# Nanobody substitutions against a Methanobrevibacter adhesin-like protein

Our target was an adhesin-like protein from Methanobrevibacter: MKYMDGSNFTAQTLDSQGKALANQTVSFNVNGVFYHRITNEDGIASLRIRLMAGEYIITSYWNNFQTGNTIKISP

Our starting nanobody, numbered sequentially along its chain, was: QVQLQESGGGLVQAGGSLRLSCAASGRTSSILAMGWFRQAPGKEREFVAAILWHAPYTKYVDSVKGRFTISRDNSKNTVYLEMNSLKPEDTAVYYCGASVREEMRLGRQGDYDYWGQGTQVTVSS

All structures and outcomes here are model predictions, and none was measured experimentally.

## Y57F

In the Y57F variant, the predicted bond with the target was about as strong as in the baseline, our best design so far. Binder Y57, in CDR2, packed against target F34 and Y61, and phenylalanine did the same. The hydroxyl thus seemed dispensable, and we kept the starting design.

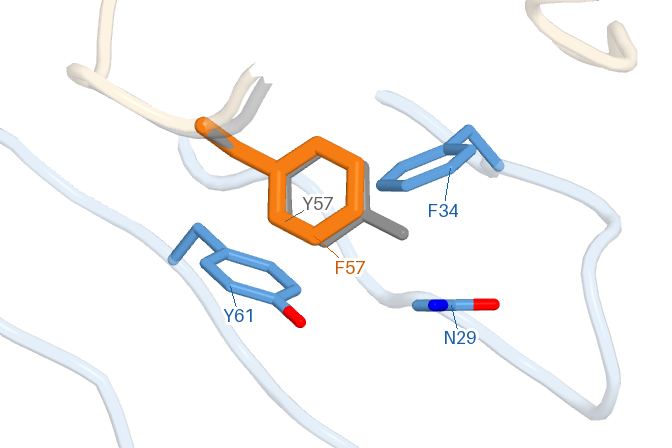
Y57F near target N29, F34 and Y61, with the old side chain gray, the new one orange and target residues blue. Throughout, dashed lines are the polar contacts of just the one model drawn; the text goes by what most predictions agree on, which may be fewer bonds.

## H54Y and E103L

Benchmarked against the baseline, the H54Y and E103L variant ranked lower for predicted binding. In CDR2, H54 had touched target T25 and made a backbone hydrogen bond with target N63, while E103 in CDR3 lay against target Y35. The variant could not be placed reliably, so we could blame neither the larger ring nor the lost charge.

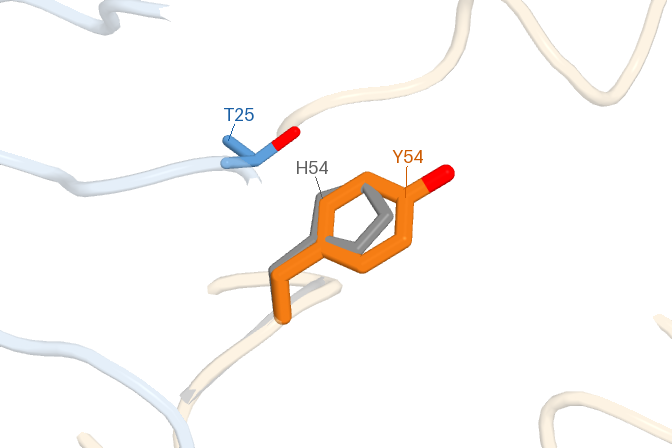
H54Y beside target T25.

## L32R and R105Y

With L32R and R105Y, predicted binding weakened. Arginine at CDR1 position 32 still met target H36, as leucine had. Tyrosine at CDR3 position 105 kept the contact with target V33 and added G32. These contacts did not explain the decline, and the baseline stayed.

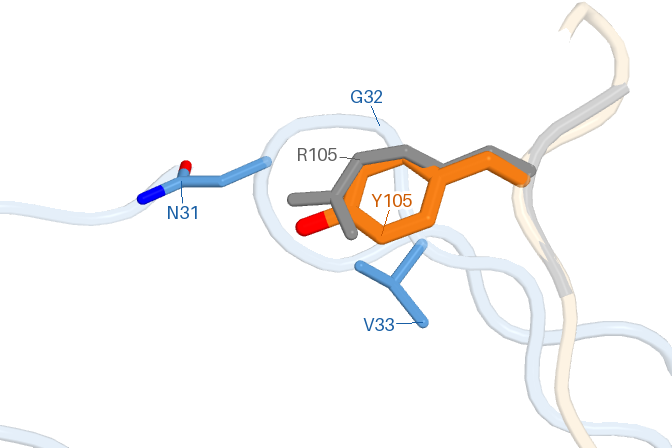
R105Y near target N31, G32 and V33.

## L52I and Y57A

Together, L52I and Y57A seemed to diminish predicted affinity. Both original CDR2 residues had rested on target F34 and Y61, and the variant had no dependable pose. Isoleucine branches closer to the backbone and alanine lacks a ring, so either might have spoiled the cover over that aromatic patch.

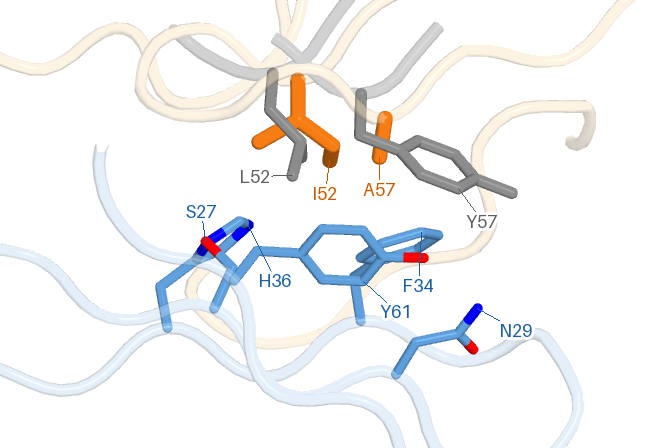
L52I and Y57A near target S27, N29, F34, H36 and Y61.

## L106Y

Against the target, the L106Y variant was predicted to perform far worse than the baseline. L106, in CDR3, had packed against target F34, but with tyrosine the binding arrangement became uncertain. This was a single substitution, so we could infer that the site poorly accommodated a large ring with a polar tip.

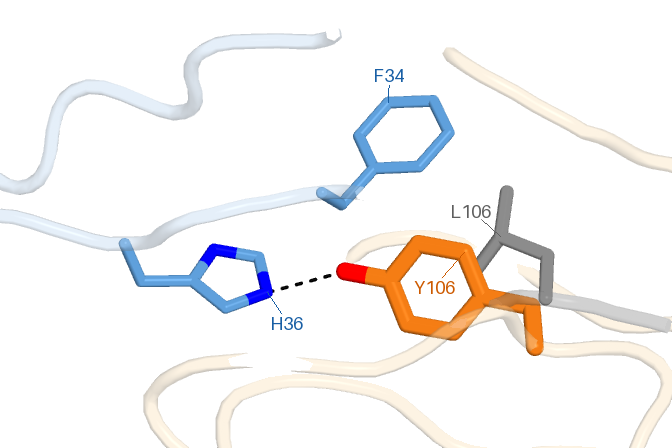
L106Y near target F34 and H36.

## L32H and Y57H

L32H and Y57H on the binder left predicted binding roughly flat. H32 took over leucine's contact with target H36. H57 stayed against target F34 and Y61 and added a hydrogen bond to Y61. That bond brought the pair no net advantage, and we carried neither forward.

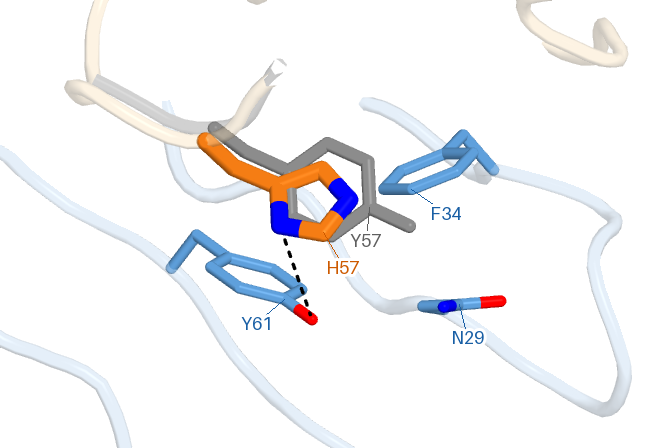
Y57H near target N29, F34 and Y61.

## L106I

In the L106I variant, the modelled bond with the target was about as strong as in the baseline. Isoleucine preserved the packing on target F34, and binder R105 gained a contact with target G32. Unlike tyrosine, isoleucine matches leucine's size and nonpolar character, which probably explained the tolerance. The baseline remained unchanged.

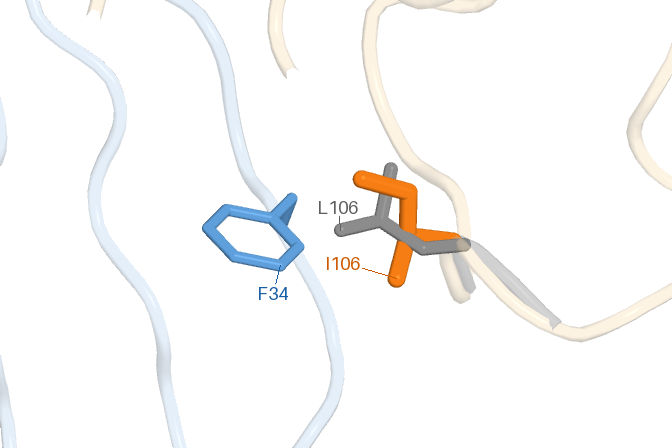
L106I beside target F34.

## L52F and E102D

Compared with the baseline, the L52F and E102D variant ranked far lower for predicted binding. L52 had sat against target F34 and Y61, and E102 in CDR3 had made a backbone hydrogen bond with target H36. No trustworthy pose emerged. A ring might have crowded position 52, though the shorter aspartate could also have disturbed CDR3.

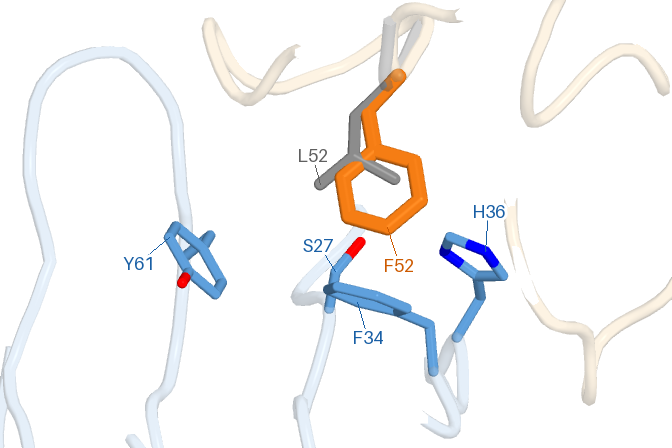
L52F near target S27, F34, H36 and Y61.

## L32P and Y57E

With L32P and Y57E, computed binding weakened. The original residues had contacted target H36 and the F34–Y61 patch, respectively, and their replacements could not be positioned with confidence. Proline restricts the backbone, while glutamate brings charge to an aromatic surface. Either could have been costly.

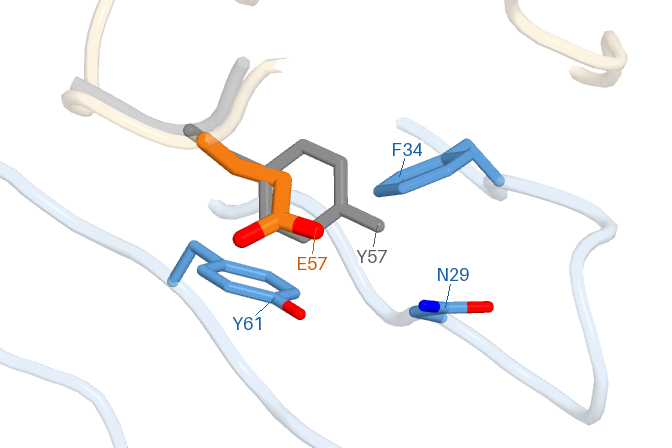
Y57E near target N29, F34 and Y61.

## P56S and M104Y

The combination of P56S and M104Y appeared to diminish predicted affinity. P56 in CDR2 had touched target N64, and M104 in CDR3 had hydrogen-bonded to target F34, backbone to backbone. The new pose was unresolved. Serine might have loosened one loop, or tyrosine strained the other.

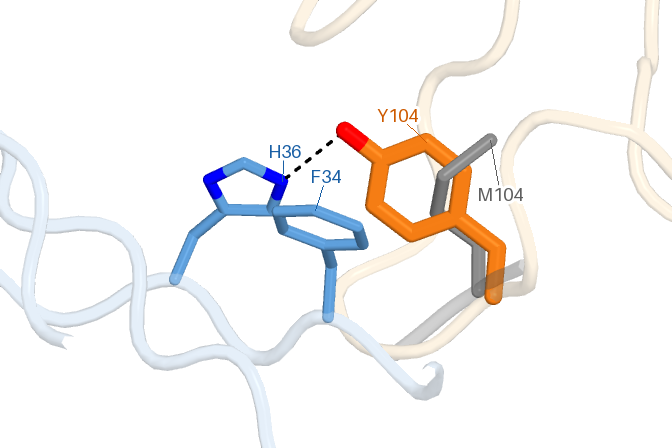
M104Y near target F34 and H36.

## L52Y

Against the target, the L52Y variant performed far worse than the baseline in the prediction. Leucine had fitted against target F34 and Y61, whereas tyrosine yielded no reliable complex. Here position 52 changed alone, and the result echoed the variant containing L52F. We inferred that there was little room for a ring.

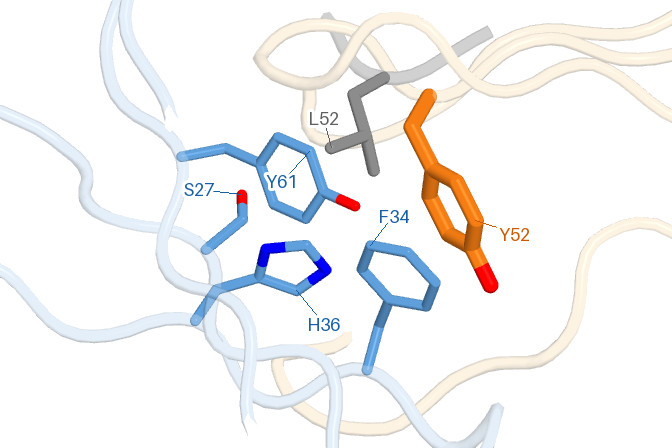
L52Y near target S27, F34, H36 and Y61.

## L52M and E103R

L52M and E103R on the binder sent predicted binding down. Leucine's contacts with target F34 and Y61, and glutamate's with target Y35, gave way to an uncertain pose. Methionine is nonpolar but longer and more flexible than leucine, so shape may have mattered, although the charge reversal at 103 was also a suspect.

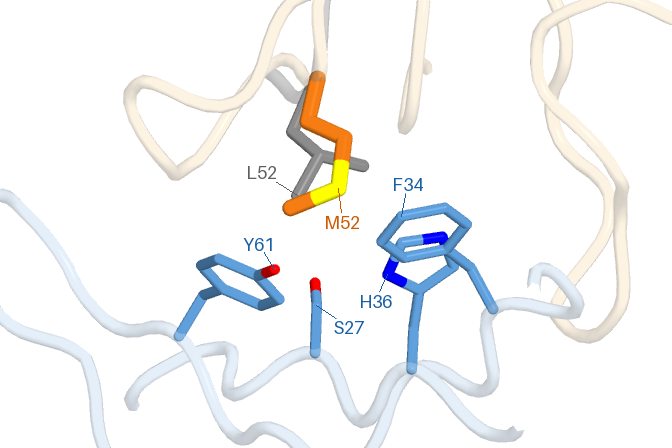
L52M near target S27, F34, H36 and Y61.

## L32F and Q109L

In the L32F and Q109L variant, the predicted bond with the target was stronger than in the baseline. F32 kept leucine's contact with target H36 and also reached T25, plausibly because a ring offers a broader packing surface. CDR3 position 109 made no lasting target contact with either side chain, but an indirect contribution remained possible. We adopted both substitutions as the new baseline.

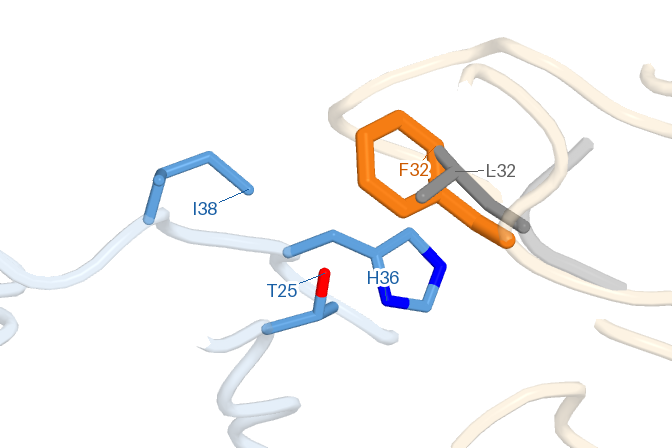
L32F near target T25, H36 and I38.

## F32Y and Y57M

Benchmarked against that baseline, the F32Y and Y57M variant ranked about equally for predicted binding. Y32 still touched target T25 and H36, and M57 still covered target F34 and Y61. Position 57 apparently did not require a ring, since a sizeable nonpolar chain made the same contacts. We retained F32 and Y57.

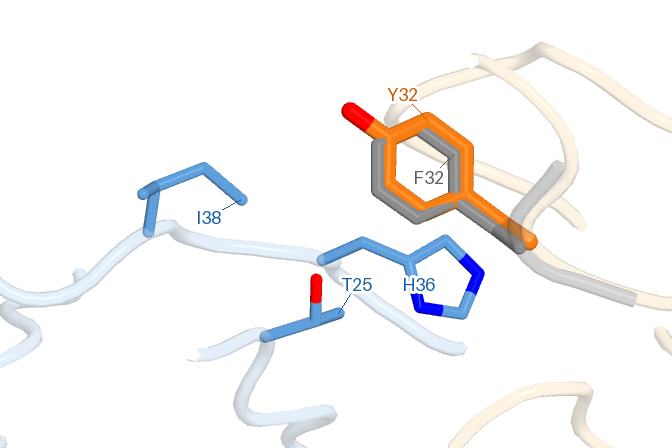
F32Y near target T25, H36 and I38.

## P56L

With P56L, predicted binding improved. In the baseline, this CDR2 proline only grazed target N63 and N64. Leucine packed against N64 and formed a backbone hydrogen bond with N63. Proline lacks an amide hydrogen and constrains its loop, so replacing it may have enabled that bond. The earlier P56S had also removed proline, but M104Y obscured its effect. L56 joined the baseline.

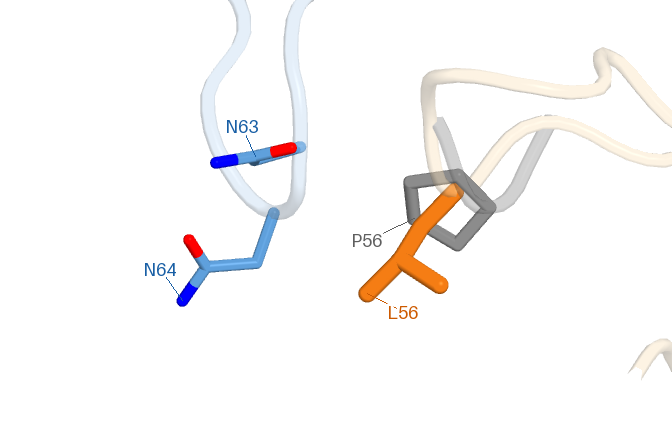
P56L near target N63 and N64.

## E102F and L106I

Together, E102F and L106I seemed to enhance predicted affinity. F102 preserved the backbone hydrogen bond with target H36, and I106 packed on target F34 as leucine had. The unchanged contacts offered no explanation. L106I alone had been neutral in the starting design, which hinted at a benefit from exchanging the charge at 102 for a ring, but E102F was never tested alone. We carried both forward.

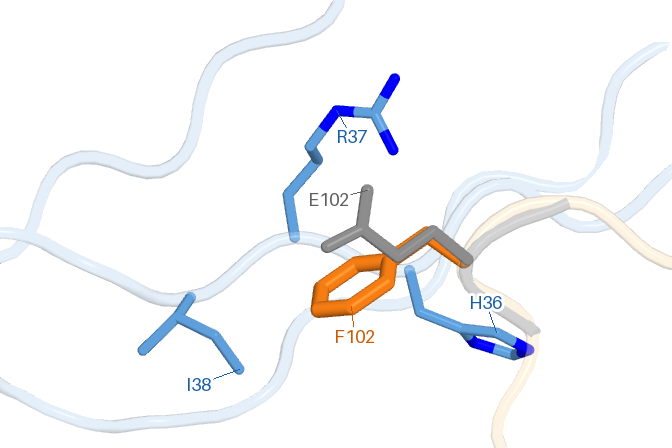
E102F near target H36, R37 and I38.

## A55T and F102Y

Against the target, the A55T and F102Y variant was predicted to perform worse than the baseline. T55 in CDR2 kept alanine's contacts with target Y61 and W62. Y102 retained the backbone bond to target H36 and also packed against it, but binder L52 lost touch with target Y61. The bulkier threonine may have nudged CDR2, though we could not separate the substitutions. We kept neither.

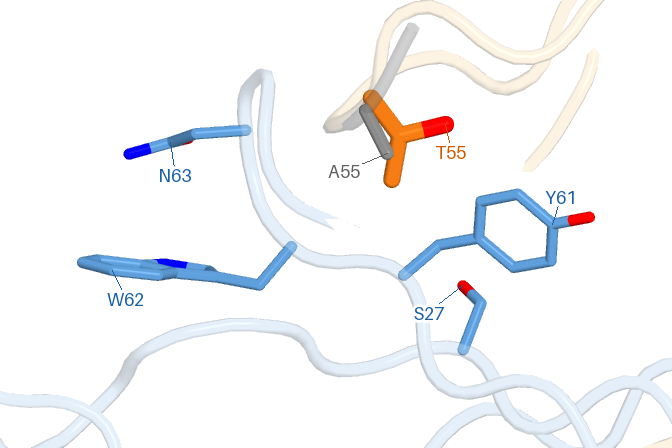
A55T near target S27, Y61, W62 and N63.

## What this target wants from a binder

Our best design carried L32F, P56L, E102F, L106I and Q109L. Its predicted binding ranked far above that of the starting design, with moderate confidence in the modelled interface.

Its sequence was: QVQLQESGGGLVQAGGSLRLSCAASGRTSSIFAMGWFRQAPGKEREFVAAILWHALYTKYVDSVKGRFTISRDNSKNTVYLEMNSLKPEDTAVYYCGASVRFEMRIGRLGDYDYWGQGTQVTVSS

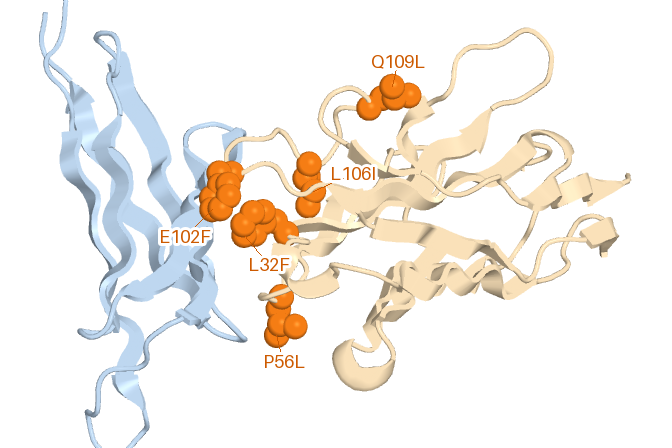
The final complex, with the target pale blue, the binder pale orange and side chains that differ from the start as orange spheres.

The predictions favored nonpolar cover for the target's exposed strand residues F34 and Y61. On the binder, that meant leucine at 52, leucine or isoleucine at 106, and a sizeable uncharged residue at 57, where tyrosine, phenylalanine, histidine and methionine all appeared workable. Nearby, the favored designs had phenylalanine or tyrosine at 32, spanning target T25 and H36, and a small alanine at 55, against target Y61 and W62.

They also favored backbone hydrogen bonds, from binder H54 and L56 to target N63 in a loop, and from binder F102 and M104 to target H36 and F34 along a strand. Binder E103 lay against target V33 and Y35, while R105 packed on target G32 and V33 and hydrogen-bonded to the G32 backbone.

The clearest thing to avoid was tyrosine at binder position 52 or 106. Every other replacement at 52, alanine or glutamate at 57, and arginine or proline at 32 also accompanied weaker predicted binding, though only in pairs. Overall, the predictions favored side chains sized to each site and an intact set of backbone bonds.